Q: What surface of the Bro-N domain-containing protein from Geobacter metallireducens does this nanobody cover?

Target: MSKRLSKDIAGKHVSPFEQIKRTNDAGSEFWSSRDFAQILDYADYRNFEQVVTKARTACFNSGQRIDDHFVDVTEMVDLGSGAKRQVKSVFLSRYACYLIVQNADPSKEIVALGQTYCRLPTA

Starting nanobody: QVQLVESGGGLVQTGGSLRLSCAASGRISGRYSMGWFRQAPGKEREFVSSIILGLGITFYANSVKGRFTISRDNAKNTVYLQMNSLKAEDTAVYYCAARRNNEGGSSDSDYYDYWGQGTQVTVSS

The two are predicted to dock like this:
């Protein structure tokens, strides 16, 4: 069971966190909170929103500007039948992702892997 | 309140380049996007490009991808539109606009709360 996560990190495939990374035209990386919730295995996004709120607080207390790391947006999500709807989401810097995984459920193995990924430089 | 002032328009030959600037006065934050729309005579205003100021995330109309580049300068509170490989169909009045990120889509002009006066771009053969 746990070998599967270890193999995914060390194997042929890139990290699940890297697979959901988005890149703007300037080469800067960002993530969507909706994708991040799925990777961290949050079935109810409302529970993940509480984690994001804690991460914003940590960002503020660290002396960083929240608006540089957390951007509230509207994005389209799939409903599973090909239909889409607009939902509120948050675009995240790598630092925001680090703070999120630091405040997520530590019993989840994927959270521990996310903490390692978010601290490492991309190149 | 936010006021937007465009500059950099002009006359240029096909294949040429121009850089438009839009300076924002007043408070504008990472919760906003700034962008460009254009309107040719007899046509409706169309989306060109936008940038989310908080993370620098960019969007482009398909007709300009690969030719136009939007960027920002945080210190000057300014966004730029670098227009390369200009074509006659790029001739229009270009308007700078700003919107909140958490409402509507980037290409829907109805969600842009602040607009500049426009700057003319003319591409001649």
């Amino acid at each position: 069971m746990s070998k599967r996560l270890s193999k995914d990190i060390a194997g042929k495939h890139v990290s699940p966190f890297e697979q959901i990374k988005r890149t703007n035209d300037a080469g800067s990386e960002f993530w969507s909170s909706r994708d991040f919730a799925q990777i961290l295995d949050y079935a109810d996004y409302r529970n993940f929103e509480q984690v994001v709120t804690k991460a914003r607080t940590a960002c503020f207390n660290s002396g960083q500007r929240i608006d540089d790391h957390f951007v509230d947006v509207t994005e389209m999500v799939d409903l599973g039948s090909g239909a889409k709807r607009q939902v509120k989401s948050v675009f995240l810097s790598r630092y925001a992702c680090y703070l999120i995984v630091q405040n997520a459920d530590p019993s989840k193995e994927i959270v521990a892997l996310g903490q390692t990924y978010c601290r490492l430089p991309t190149a | 309140q936010v006021q937007l002032v465009e500059s950099g328009g002009g006359l240029v030959q096909t294949g040429g380049s121009l850089r438009l600037s839009c300076a924002a006065s007043g408070r504008i934050s990472g919760r906003y996007s700034m962008g460009w729309f254009r309107q040719a005579p007899g046509k409706e205003r169309e989306f060109v490009s936008s940038i989310i100021l908080g993370l620098g995330i960019t969007f482009y109309a398909n007709s300009v991808k690969g030719r136009f580049t939007i960027s920002r300068d945080n210190a000057k509170n300014t966004v730029y539109l670098q227009m390369n490989s200009l074509k006659a169909e790029d001739t229009a009045v270009y308007y700078c606009a700003a919107r909140r990120n958490n409402e509507g889509g980037s290409s829907d002009s109805d969600y842009y709360d602040y607009w500049g006066q426009g700057t003319q771009v003319t591409v001649s053969s």

A: Mainly a stretch of strands bearing the target's F30, V71, V73 and F91. The nanobody meets it with CDR2 residues I52, L55 and I57 and CDR3 residues N101 and N102. Numbering is sequential along each chain, not by an antibody scheme. All structures and binding outcomes here are computed predictions, not measurements.

Q: The first mutation is N101Y, where asparagine rests against the target's V71. What happens?

A: It underperforms the start in silico by a wide margin. No reliable pose emerges, perhaps because the ring lacks room.

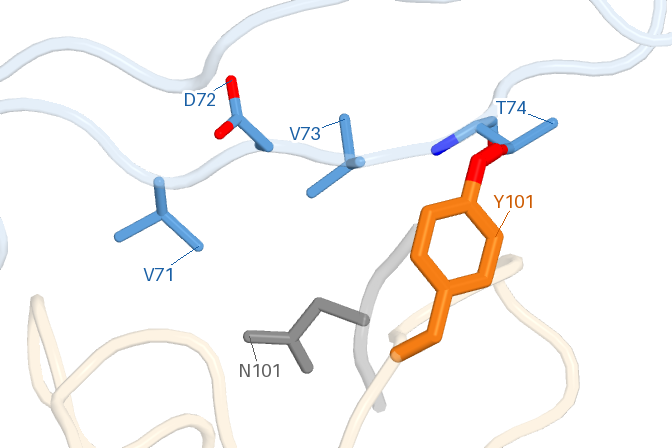
N101Y near target V71 to T74, with old side chains gray, new ones orange and target residues blue. Dashes in these pictures mark polar contacts in a single prediction; the text counts only contacts that most of the models share.

Q: What about I52L/T58K in CDR2? I52 contacts the target's V71 and F91, while T58 grazes its N24 and D25.

A: The predicted effect is strongly negative. The binding mode becomes uncertain, and either mutation could be responsible.

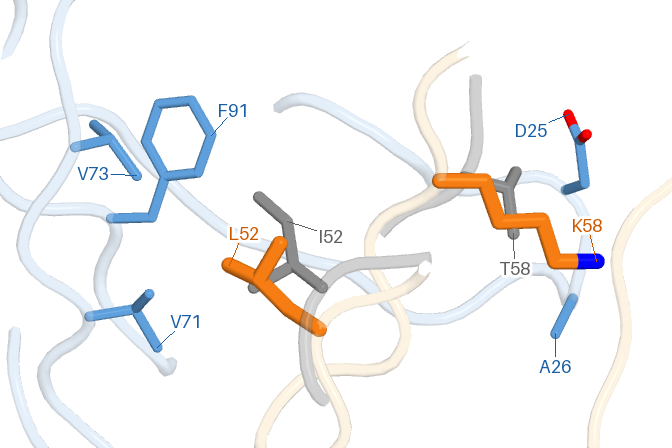
I52L/T58K near target D25, V71, V73 and F91.

Q: Next is R31I/L55F. R31, in CDR1, brushes the target's D67, and L55 lies against its H69, V71, F91, L92 and S93.

A: This variant is far inferior by the score. It has no dependable pose, so contacts cannot explain the loss.

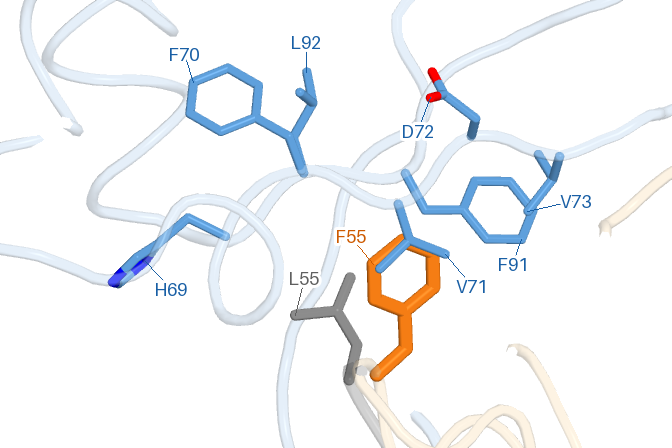
L55F overlaid on the earlier pose, near target H69, V71, F91 and L92.

Q: And G30F/I57G? The nanobody's G30 skims the target's D67 and V71, while I57 leans on the target's F30 and F91.

A: It underperforms badly in silico, without a settled placement. Glycine removes the side chain covering two aromatic rings, a plausible cost, though G30F may also contribute.

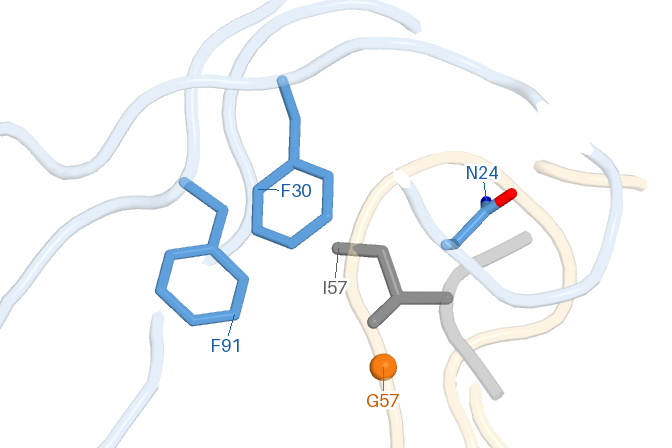
I57G near target N24, F30 and F91.

Q: How does I52M fare, replacing the isoleucine on the target's V71 and F91?

A: The predicted effect is negative. Methionine keeps F91 but trades V71 for V73, suggesting that a flexible, unbranched chain fits less well.

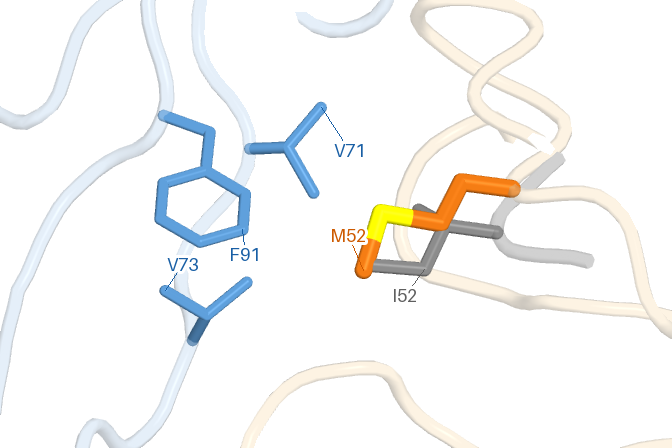
I52M near target V71, V73 and F91.

Q: And I52L alone, at that same contact?

A: It is inferior to the start by the score. Leucine retains both partners, but nanobody Y60 leaves target D25, and nanobody N102 loses its backbone hydrogen bond to target T74. Branching probably matters here. The steeper fall with I52L/T58K suggests that T58K adds its own penalty.

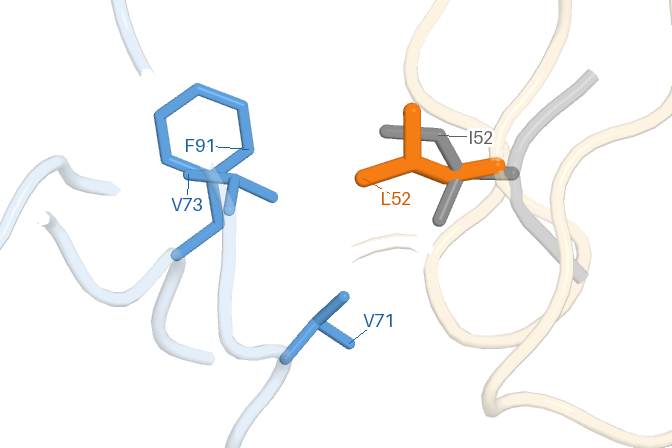
I52L near target V71, V73 and F91.

Q: I52T/I57F changes both isoleucines flanking the target's F91. What follows?

A: A large negative effect is predicted, with no trustworthy pose. Threonine adds polarity and phenylalanine adds bulk, and either might disturb the packing.

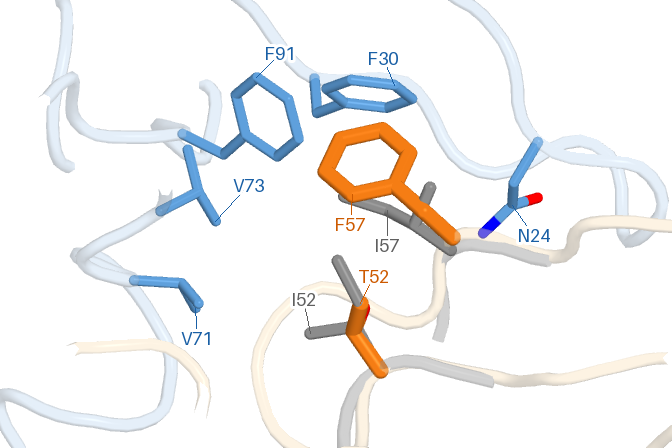
I52T/I57F overlaid on the earlier pose, near target F30, V71 and F91.

Q: Consider I57T/N102Q. I57 covers the target's F30 and F91, while N102 touches its V73 and makes a backbone hydrogen bond to T74.

A: The pair falls far below the start by the score. Its placement is unresolved. A hydroxyl may suit the aromatic patch poorly, but glutamine's share is unknown.

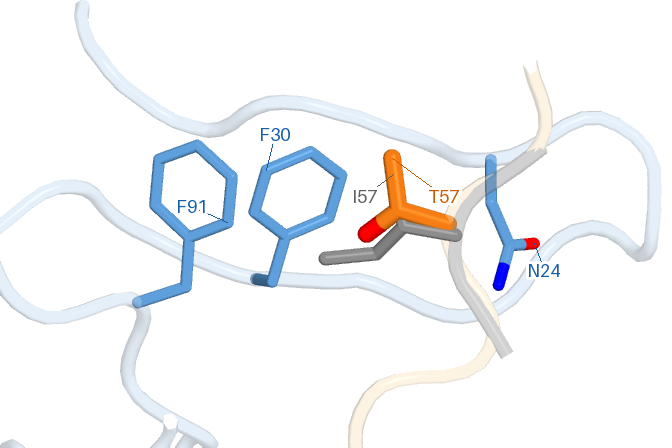
I57T overlaid on the earlier pose, near target N24, F30 and F91.

Q: What of L55R/I57L, at two residues that both contact the target's F91?

A: In silico it underperforms heavily, and no convincing complex forms. Burying arginine's charge is a likely cost, though I57L is not tested separately.

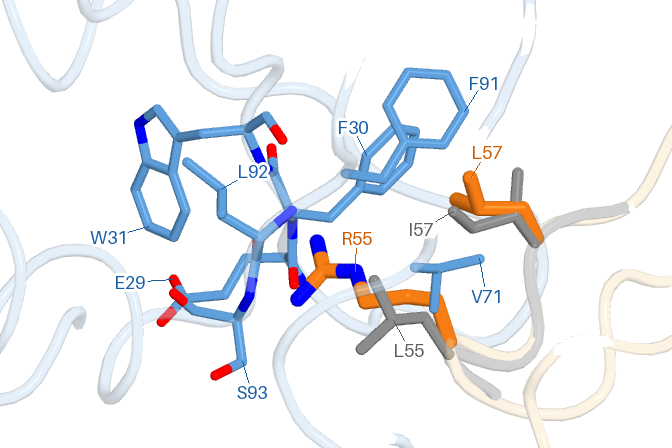
L55R/I57L overlaid on the earlier pose, near target F30, V71, F91 and L92.

Q: Now L55W, replacing the leucine amid the target's H69, V71, F91, L92 and S93?

A: It outperforms the start in silico and becomes the running best. Tryptophan keeps those partners and adds target F30 and a backbone hydrogen bond to N24. Its broad ring probably covers the patch more fully.

The pose shifts, bringing nanobody R31 against the target's D67 and like-charged R65. Nanobody I52, Y60 and N102 lose their respective links to target F91, D25 and T74.

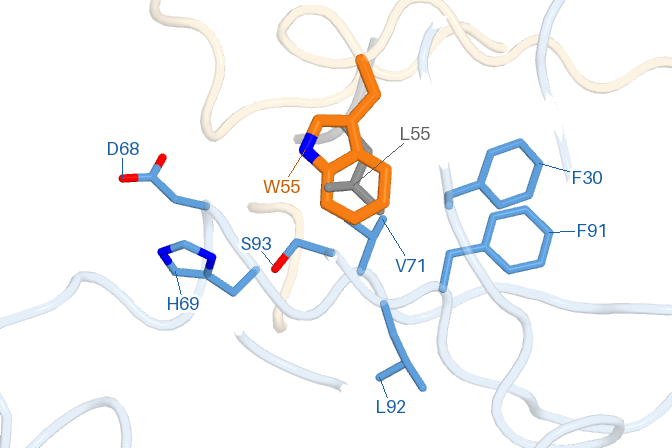
L55W near target F30, H69, V71, F91, L92 and S93.

Q: On that background, what does S33K/Y111S do? S33 in CDR1 grazes target V71, and Y111 in CDR3 grazes target K88.

A: The predicted effect is sharply negative. The pose is uncertain, and such light contacts do not explain why.

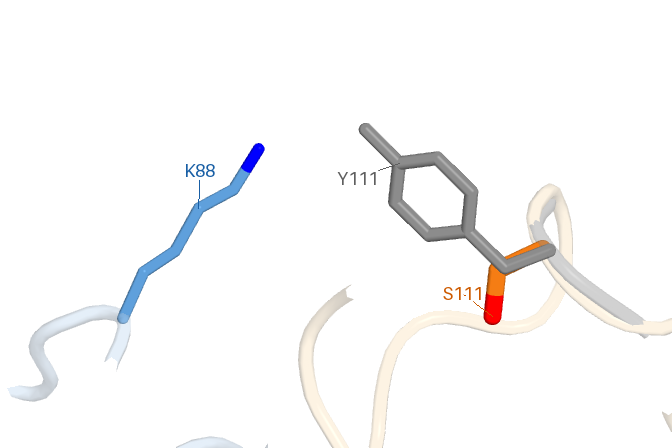
Y111S overlaid on the earlier pose, near target K88.

Q: And W55R/G104R? W55 spans the hydrophobic patch, while G104 in CDR3 makes a backbone hydrogen bond to target D72.

A: It is far inferior to the running best by the score, and lacks a credible pose. Both variants with arginine at nanobody position 55 fare poorly, which points to that charge without isolating it.

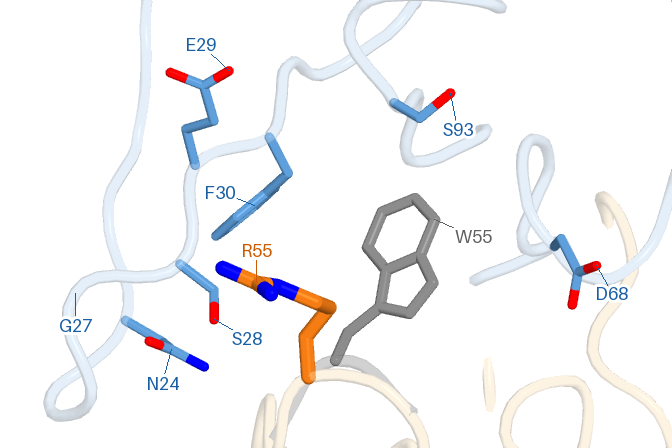
W55R overlaid on the earlier pose, near target N24, F30, D68 and S93.

Q: Next comes N102D/G105R. N102 now hydrogen-bonds to the target's R56 and D67 and touches I66, while G105 skims its D72 to T74.

A: This pair underperforms severely in silico, leaving the placement in doubt. Aspartate might be repelled by D67, or arginine might crowd the loop.

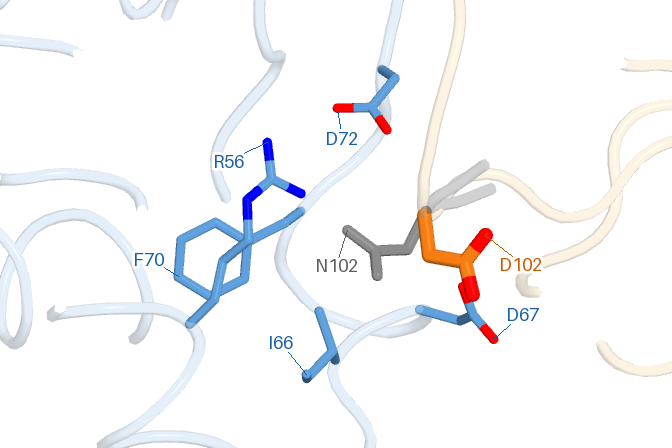
N102D overlaid on the earlier pose, near target R56, I66 and D67.

Q: R100S removes a CDR3 arginine that forms a salt bridge with target D67 but sits near target R65. How does that balance out?

A: The predicted effect is neutral, so the running best stays. Serine makes no lasting contact. In a shifted pose, nanobody R31 leaves R65 and bridges to D67, while W55 adds target F70 and a hydrogen bond to D67's backbone. These may offset the loss.

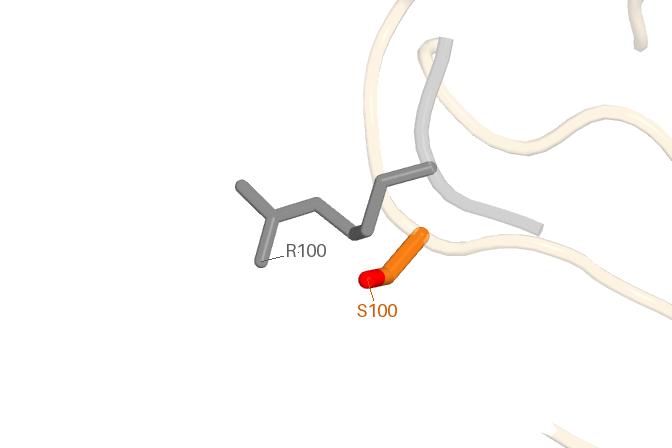
R100S, with the old binder overlaid on the new pose and no target residue close enough to draw.

Q: What about N102P/E103Y? N102 engages the target's R56, I66 and D67, and E103 makes a backbone hydrogen bond to its D72.

A: By the score, it is inferior to the running best. The pose moves, with both new residues against D72 and tyrosine also reaching target K88. Losing asparagine's hydrogen bonds or stiffening the loop with proline may be the cost.

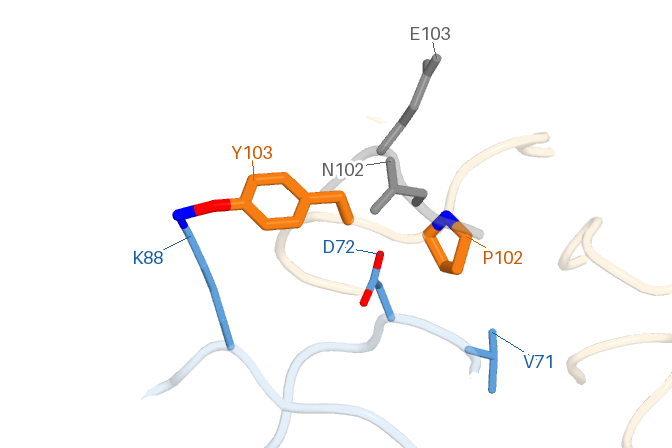
N102P/E103Y near target V71, D72 and K88, with the old binder overlaid on the new pose.

Q: And R99L/G104R? Both original CDR3 residues hydrogen-bond with the target's D72, R99 to its backbone.

A: The predicted effect is positive, and both mutations carry forward. Leucine has no stable target contact, and arginine only brushes target T74, so the gain may come from the accompanying change of pose. Nanobody W55 gains target F70 and a bond to D67's backbone, nanobody G56 pairs backbones with target D25, and nanobody R31 leaves target R65. Neither mutation can be credited alone.

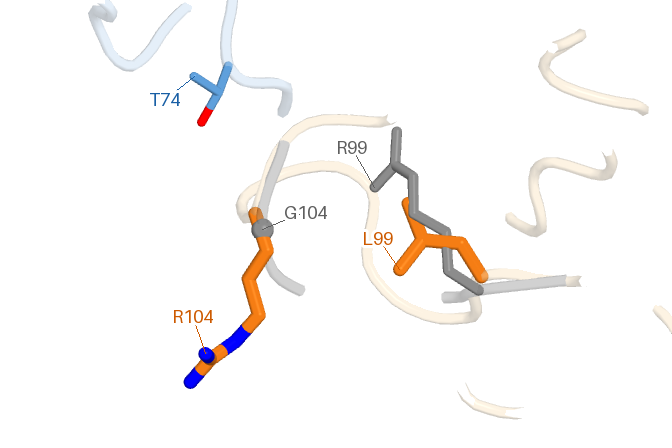
R99L/G104R near target T74, with the old binder overlaid on the new pose.

Q: What does E103Y/R104N do? E103 has backbone hydrogen bonds with the target's D72 and T74 but lies close to D72's like charge, and R104 grazes T74.

A: It outperforms the running best in silico and takes its place. Tyrosine rests on target K88, while asparagine bonds to D72's backbone, touches V73 and pairs backbones with T74. Nanobody I52 gains target V71, and N102 moves from target V73 to D72. Relieving repulsion while keeping hydrogen bonds to the strand probably helps, though the two contributions are not separated.

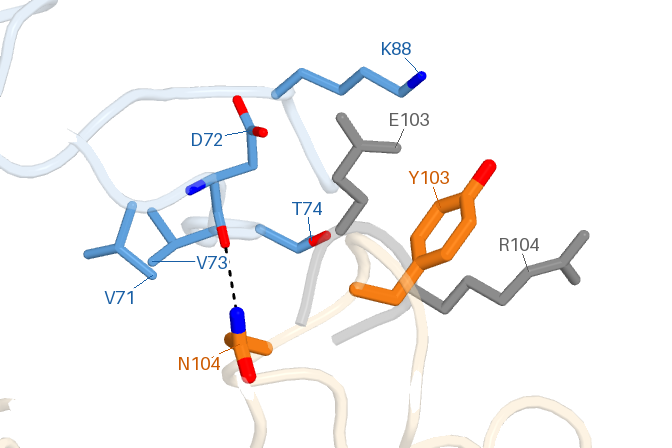
E103Y/R104N near target D72, V73, T74 and K88.

Q: Which design is best overall?

A: That one, L55W/R99L/E103Y/G104N relative to the start. It is far superior by the score, with a confidently predicted interface.

Final nanobody: QVQLVESGGGLVQTGGSLRLSCAASGRISGRYSMGWFRQAPGKEREFVSSIILGWGITFYANSVKGRFTISRDNAKNTVYLQMNSLKAEDTAVYYCAALRNNYNGSSDSDYYDYWGQGTQVTVSS

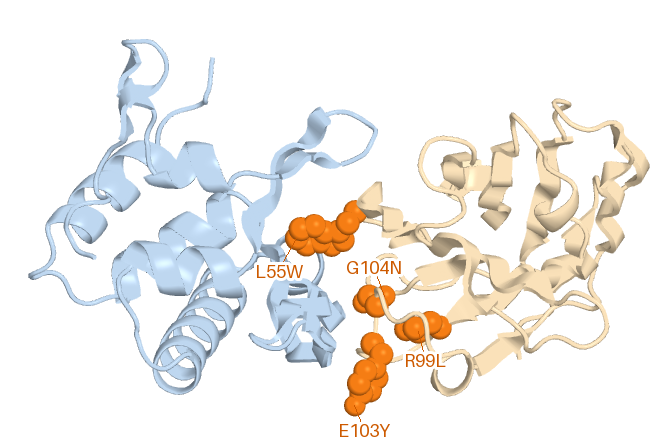
The final complex, with the target pale blue, the binder pale orange and side chains differing from the start as orange spheres.

Q: What does this target want from a binder?

A: The predictions favor hydrophobic CDR2 side chains over the target's F30, V71 and F91: tryptophan at 55, the best-supported single mutation, flanked by isoleucines at 52 and 57. In CDR3 they favor neutral residues along the target's D72 to T74, with N102 packing, N104 supplying hydrogen bonds and Y103 reaching target K88. Nanobody R31 supplies a salt bridge to target D67.

They disfavor leucine or methionine at nanobody position 52 and tyrosine at 101. With less certainty, since the evidence comes from paired mutations, they also argue against arginine at 55, replacing I57, and acidic side chains beside the target's D67 or D72.